Minibinder design against an Angustibacter CheX-like protein

The target was a chemotaxis phosphatase CheX-like domain-containing protein from Angustibacter.

Target sequence: MGLPTNQSIKDLFEGLLGREVTLSYGRRPDMEARPGPCTAVYVDDRNQLTSVVVMDFGLTASAGAALGLVPPGGAEAAIEDRELPESLQENANELLNVLAGTINEHSDVHQRLYRVHVPGETLPADVVPWTITLTGRVDVTVSPKGYPSGDISIVSVLPV

Starting binder sequence: PSEAYREAAEQLREFSKVLRYFDVSPEDQAFLRRVVVKAEGLELTDADFDRLGRILAQLGRANRAVYEIMRPAYEELKRLGGQ

The predicted pose of the binder on its target:
């Protein structure tokens, strides 16, 4: 029972986005940022919460654009305007769905994407503690070549 | 204080930032904010630990993630911070 490695995260983003991705030290995404982060909830076969993934607004835009073959200017515009087009959010949701596979490579428990809370959405109280834990998490900055960088946090090792 | 203690105190501080999401009385919210400062100053008392433990147990019954995240921090603070 563990967390994805930096290499597994890099491989996921490179494989899915079809471009070079650089990882570096990340910070916990600011849950009070405006616009706020995108938060994905993963569950086991009994619908028990098992992982939470938080992507800041910039990475949500960049990954969504890169996955959809939207030029970097599309991500840059969303970030500058502080407003994420629905198509970019839908692409980011697809990435978060595929990310379950990376999470599962490091887990004895099969997990699936249950819900994506879009930027600005109020999080359920049972999800909030996962966003503030200091342990059981991986925090990285993701830099897709040509696109703006952003932060992702994966929280997977809380006992159930 | 040890690094483990500092991490536990930081975890308590992070929890205090999200109290609005839980059913916590105004009195208990004020107490939790005081306890954060006391933990950082190595001033926690046995009475503080008793009350903190009761609040976390109550919240943990309603929200298992609160219990699982905060129990290790509580135990570390208590191990090194009691008077």
């Amino acid at each position: 029972m563990g967390l994805p490695t930096n290499q597994s995260i890099k491989d996921l983003f490179e494989g899915l986005l079809g471009r070079e991705v650089t990882l570096s030290y990340g910070r916990r995404p600011d849950m009070e940022a405006r616009p706020g982060p995108c938060t994905a909830v993963y569950v086991d076969d009994r619908n028990q919460l098992t992982s939470v993934v938080v992507m800041d607004f910039g990475l949500t835009a960049s990954a969504g654009a890169a996955l959809g073959l939207v030029p970097p200017g599309g991500a840059e515009a969303a970030i500058e305007d502080r407003e994420l087009p629905e198509s970019l959010q839908e692409n980011a949701n697809e990435l978060l769905n595929v990310l379950a596979g990376t999470i599962n490579e490091h887990s004895d428990v099969h997990q699936r994407l249950y819900r994506v809370h879009v930027p600005g959405e109020t999080l359920p109280a049972d999800v909030v503690p996962w966003t503030i834990t200091l342990t059981g998490r991986v925090d990285v900055t993701v830099s897709p070549k040509g696109y703006p960088s952003g932060d992702i946090s994966i929280v997977s090792v809380l006992p159930v | 204080p040890s690094e483990a203690y500092r991490e536990a105190a930081e975890q308590l501080r992070e929890f205090s930032k999200v109290l609005r999401y839980f059913d916590v009385s105004p009195e208990d919210q004020a107490f939790l904010r005081r306890v954060v400062v006391k933990a950082e100053g190595l001033e926690l008392t046995d009475a503080d630990f008793d009350r903190l433990g009761r609040i976390l147990a109550q919240l943990g019954r309603a929200n298992r993630a609160v219990y699982e995240i905060m129990r290790p921090a509580y135990e570390e603070l208590k191990r090194l911070g009691g008077q």

All structures and effects on binding described here came from prediction, not from laboratory measurement.

The first candidate was F15→Y, in binder helix 1, where the phenylalanine only grazed target I132. Against the target, it was a large predicted regression from the starting design. No reliable pose emerged. The added hydroxyl may have been hard to accommodate, though so marginal a contact did not explain the size of the loss.

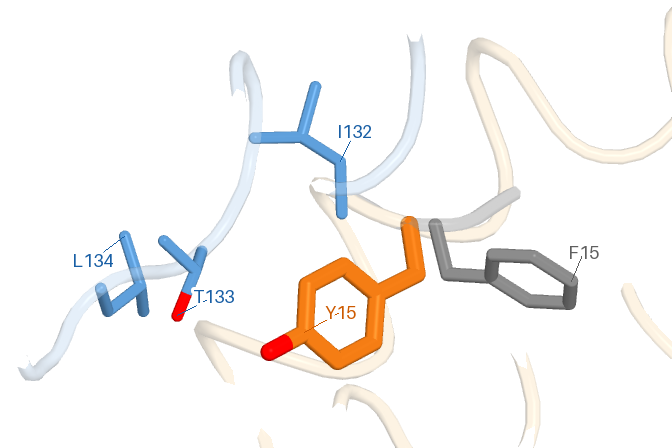
F15→Y, overlaid on the earlier pose near target I132, T133 and L134, with the old side chain gray, the new one orange and target residues blue. Here and below, any dashes link polar atoms that lie close in one sampled model; the text follows the consensus of the predictions, so the two can differ.

N63→E replaced a binder loop asparagine that hydrogen-bonded to the backbone of target A125. Binding was computed to be weaker than for the starting design, still the current lead. The glutamate rested against target A125 and D126 without that bond. Losing an amide donor and placing a negative charge beside an aspartate probably both hurt.

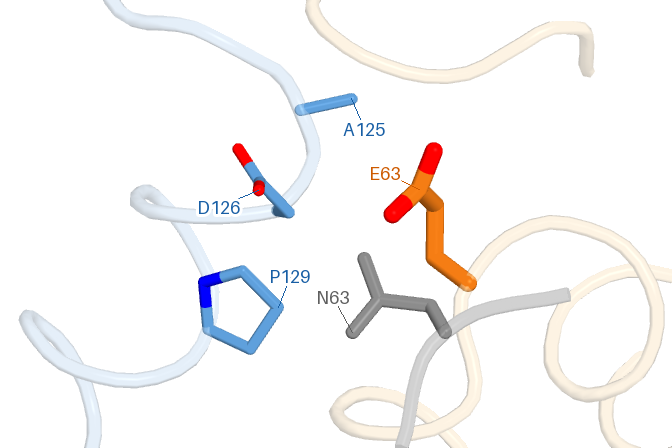
N63→E with target A125, D126 and P129.

E7→L/A57→S changed a helix 1 glutamate that brushed target L134 and a helix 3 alanine with no lasting target contact. Predicted affinity stood above that of the current lead, and both mutations were carried forward. Binder L7 now packed against target L134, while S57 stayed out of the interface. Pairing two leucines plausibly buried more nonpolar surface, although neither mutation was tested alone.

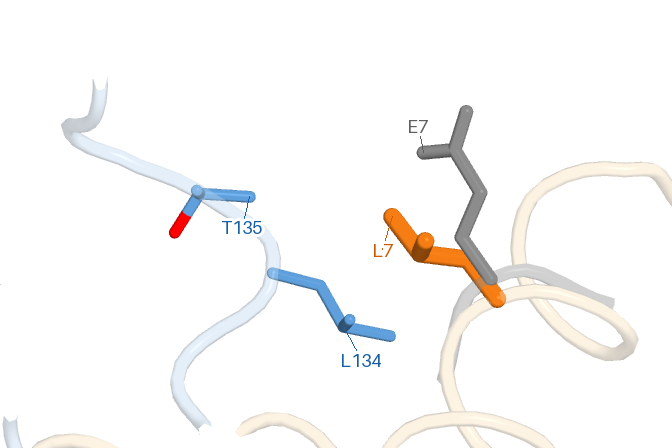
E7→L with target L134 and T135.

Next came E10→I/Y21→L, both in helix 1. In the current lead, E10 formed a salt bridge with target R28 and lay against target L134, and Y21 rested on target V128. The variant's affinity was estimated to be far lower than the lead's. Both nonpolar contacts survived, and binder R71 gained a hydrogen bond to the backbone of target V160, but the salt bridge was gone. That loss, the removal of the aromatic ring, or both could have been responsible.

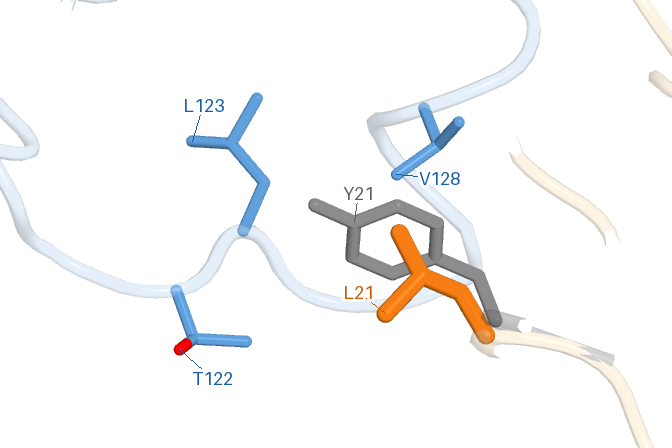
Y21→L with target T122, L123 and V128.

Q11→M/R20→Y altered two polar residues in helix 1. Q11 hydrogen-bonded to the backbone of target I132 and L134, and R20 paired with target E32. The pair was a major predicted step back from the current lead. The model could not place the binder with confidence. Methionine lacks glutamine's amide and tyrosine lacks arginine's charge, so two anchors were probably removed at once.

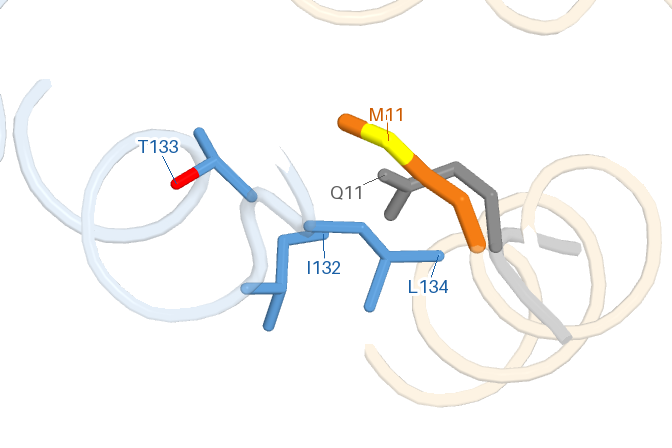
Q11→M with target I132, T133 and L134.

Y21→I/I69→L swapped the tyrosine on target V128 and a helix 4 isoleucine that touched target P129, T133 and L158. Computed binding was much weaker than the current lead's. Binder I21 touched target A125 and V128, and L69 traded target L158 for W130 and V157. Elsewhere, binder R20 lost its salt bridge and F22 left target V128. The altered shapes apparently disturbed neighboring contacts, though the blame could not be divided.

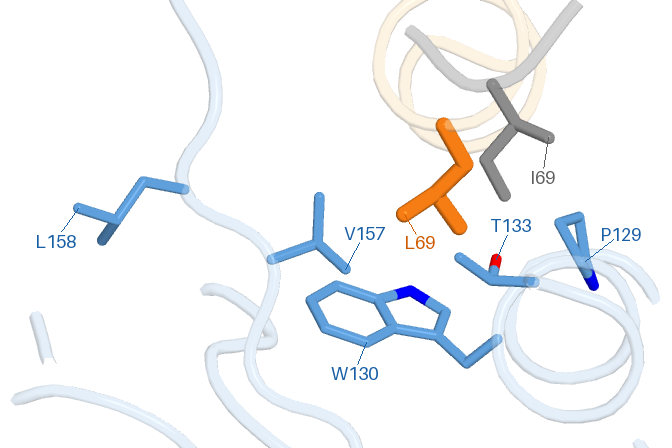
I69→L with target P129, W130, T133, V157 and L158.

R20→A/F22→L replaced the partner of target E32 and a loop phenylalanine lying on target V128 and P129. Predicted affinity fell below that of the current lead. Binder A20 made no stable contact, L22 kept only target P129, and binder E10 lost its salt bridge to target R28. New packing by binder E14, A65 and I69 apparently did not make up for the missing charge pairs and ring.

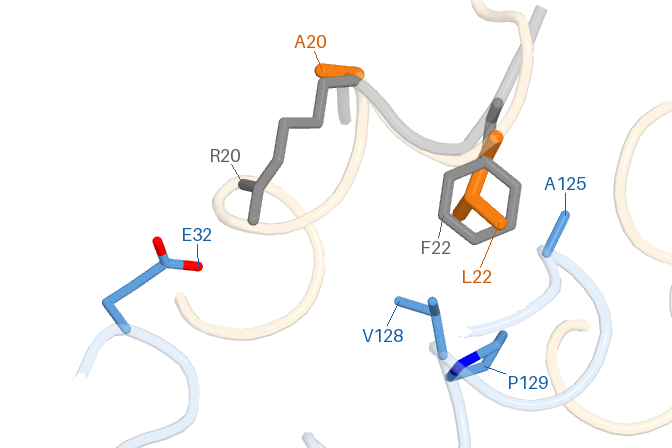
R20→A and F22→L with target E32, A125, V128 and P129.

Y21→F/N63→Q changed the residue on target V128 and the one bonded to the backbone of target A125. Affinity was estimated to be well below the current lead's. Binder F21 still met target V128, while the longer Q63 hydrogen-bonded to the backbone of target D126 instead, and binder I69 lost target L158. The tyrosine hydroxyl or asparagine's shorter reach may have mattered; the latter would also fit N63→E.

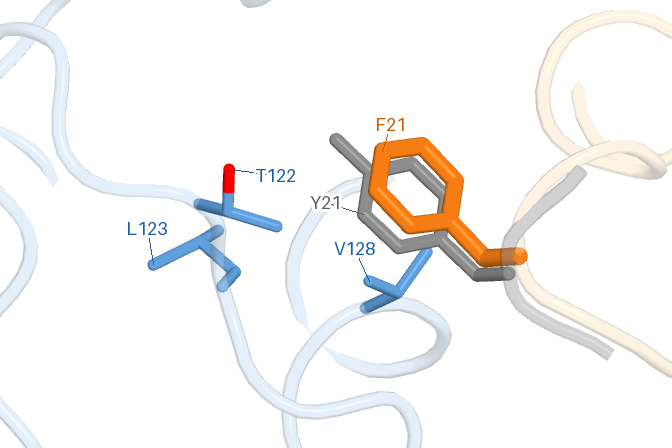
Y21→F with target T122, L123 and V128.

L7→I/F22→L changed the leucine against target L134 and the ring over target V128 and P129. The prediction was a steep regression from the current lead. Binder I7 hardly reached target L134, and L22 touched only target A125. Isoleucine branches closer to the backbone than leucine, and leucine covers less area than phenylalanine, so both sites probably fitted more loosely.

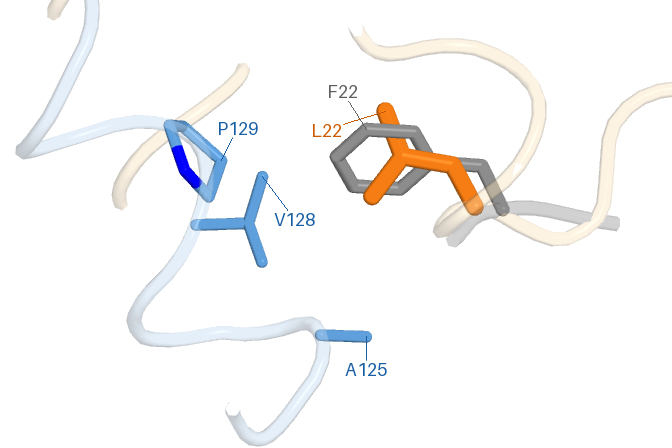
F22→L with target A125, V128 and P129.

F15→M/Y21→D replaced the helix 1 aromatics that skimmed target I132 and rested on target V128. The model computed far weaker binding than for the current lead. It found no dependable pose. A carboxylate is a poor partner for valine, and methionine may not have filled the space left by phenylalanine, but the two effects could not be separated.

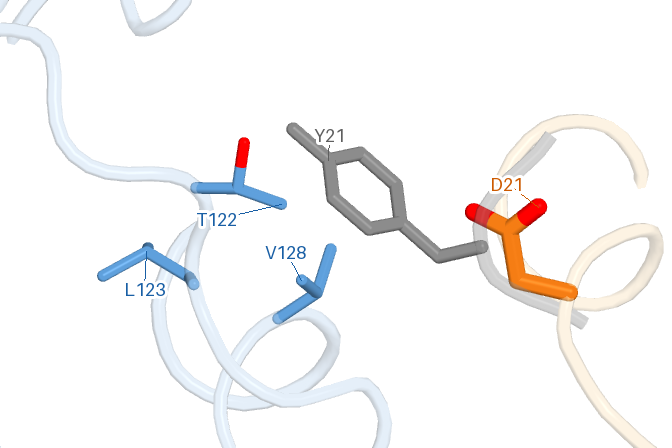
Y21→D with target T122, L123 and V128.

Q29→K/V37→P changed two helix 2 residues, neither in steady contact with the target. Predicted affinity rose above that of the current lead, and this candidate took its place. Neither new residue engaged the target, so the contacts did not explain the gain. An indirect effect through the binder's shape or charge was possible, since proline restricts the backbone and lysine adds a positive charge.

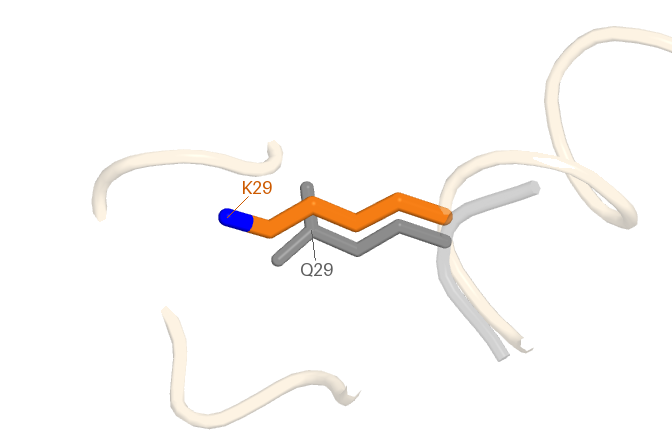
Q29→K, with no target residue near enough to be drawn.

In E10→Y/F22→N, the original glutamate engaged target R28 and L134, and the phenylalanine covered target A125, V128 and P129. The variant's estimated affinity was far lower than the current lead's. Its placement on the target was uncertain. Tyrosine cannot form the salt bridge, and a small, polar asparagine probably suited the nonpolar patch poorly.

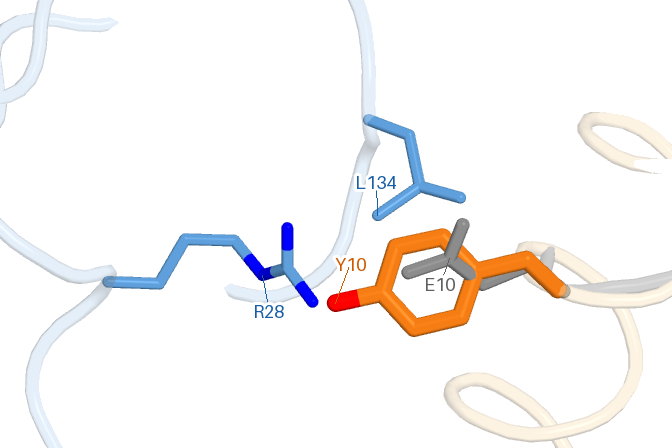
E10→Y, overlaid on the earlier pose, with target R28 and L134.

E14→M/V18→E moved a negative charge one turn along helix 1. E14 had a salt bridge with target R28, and V18 sat against target V128 and I132. This was a large predicted setback relative to the current lead. Binder M14 only brushed target R28, I132 and L134, and E18 kept target I132 but lost V128. The charge had left its partner for a nonpolar site, which was probably costly at both positions.

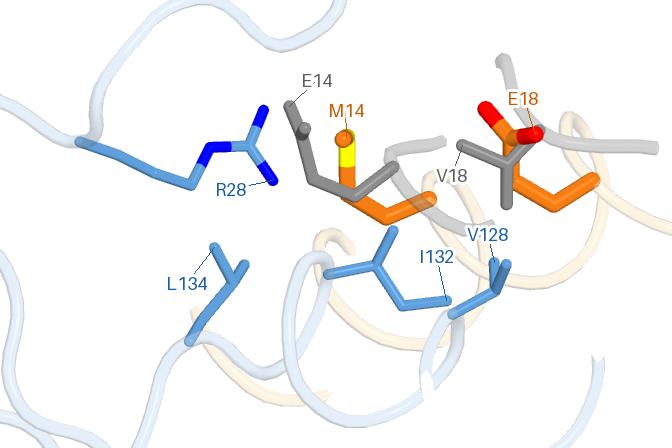
E14→M and V18→E with target R28, V128, I132 and L134.

I69→V shortened the helix 4 side chain touching target P129, T133 and L158. Binding was computed to be tighter, making this the current lead. The valine kept target P129 and T133 and exchanged L158 for W130. Binder E14, Y21 and A65 gained contacts with target I132, L123 and D126 respectively, while binder V66 lost target P129. A smaller but still nonpolar side chain may have let the binder settle more snugly.

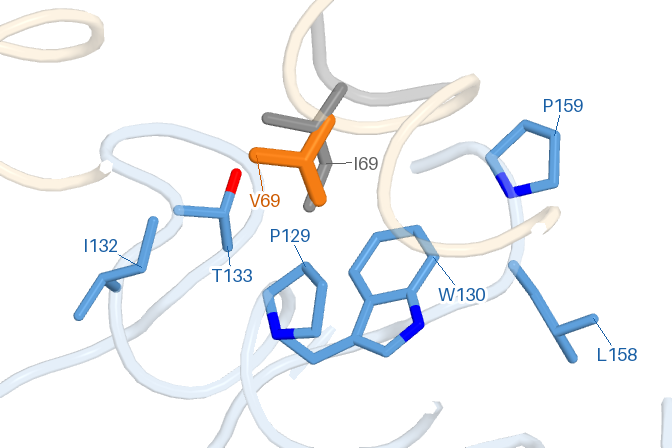
I69→V with target P129, W130, I132, T133, L158 and P159.

F15→Y/V69→S added a hydroxyl to the ring near target I132 and replaced the valine on target P129, W130 and T133. Predicted affinity stood far below the current lead's. The pose shifted: binder Y15 packed against target I132, S69 only grazed target T133 and T135, and binder F22 lost target A125 and V128. Serine was probably too small and polar, but F15→Y had already fared badly alone and might have accounted for the drop.

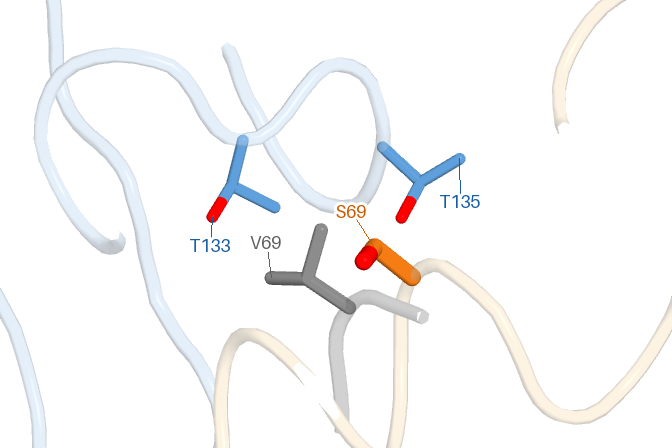
V69→S, with the old binder overlaid on the new pose, near target T133 and T135.

L7→K/F15→T changed the leucine on target L134 and the phenylalanine at the edge of target I132. Affinity was estimated to be much lower than that of the current lead. Both new residues kept similar contacts, but binder E14, F22 and A65 lost target I132, A125 and D126 respectively. Lysine put a charge near a nonpolar partner, and threonine may have given the binder less internal support than phenylalanine.

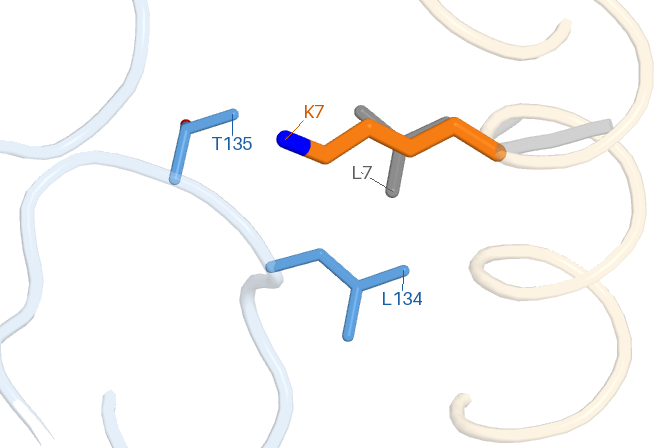
L7→K with target L134 and T135.

Q11→Y/E68→T replaced the glutamine bonded to the backbone of target I132 and L134, and a helix 4 glutamate lying against target W130. The result was a large predicted regression from the current lead. Binder Y11 kept a hydrogen bond to target L134 but not to I132, and T68 touched target V160 instead of W130. A hydroxyl probably could not stand in for the amide, and the shorter threonine may have added to the loss.

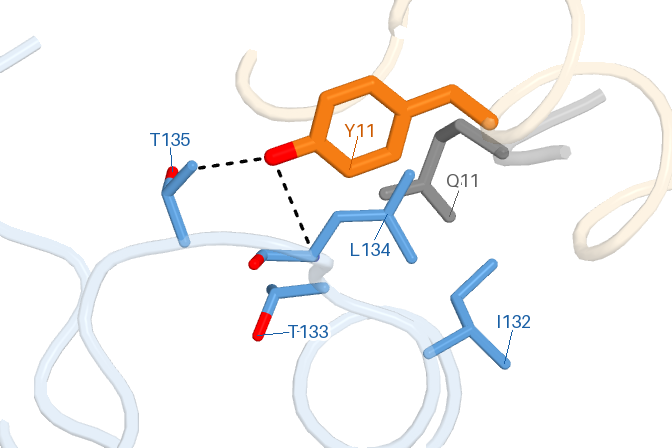
Q11→Y with target I132, T133, L134 and T135.

The best design overall carried E7→L/Q29→K/V37→P/A57→S/I69→V. It had a confidently modelled interface and was predicted to bind far better than the starting design.

Final binder sequence: PSEAYRLAAEQLREFSKVLRYFDVSPEDKAFLRRVVPKAEGLELTDADFDRLGRILSQLGRANRAVYEVMRPAYEELKRLGGQ

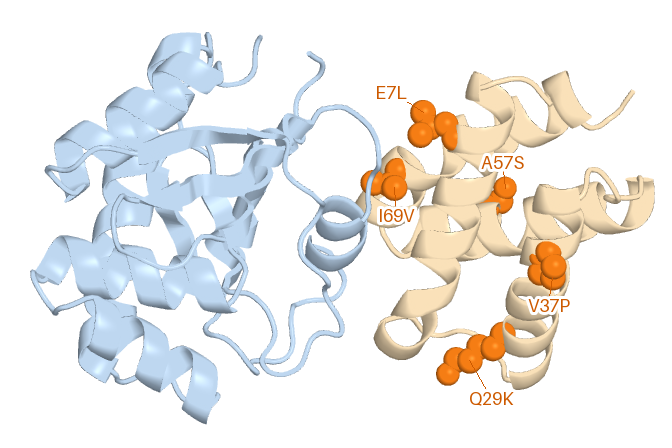
The final complex, with the target pale blue, the binder pale orange and the side chains that differ from the start as orange spheres.

For this target, the predictions favored a binder that covered the largely nonpolar stretch from target L123 to L134 and anchored itself with polar contacts. The preferred packing residues on the binder were leucine at 7 against target L134, valine at 18 against target V128 and I132, aromatic Y21 and F22 around target V128, and a compact valine at 69 against target P129, W130 and T133, with binder A65 and E68 alongside. The preferred anchors were binder Q11 and N63 for backbone hydrogen bonds, E10 and E14 for target R28, and R20 for target E32. Phenylalanine was favored at binder position 15 despite its marginal contact.

The predictions argued against removing those charge pairs or amides, placing an acid beside target D126, and putting charged or small polar side chains on the nonpolar surface. Most of these preferences came from paired mutations; only the predicted losses from F15→Y and N63→E and the gain from I69→V were established singly.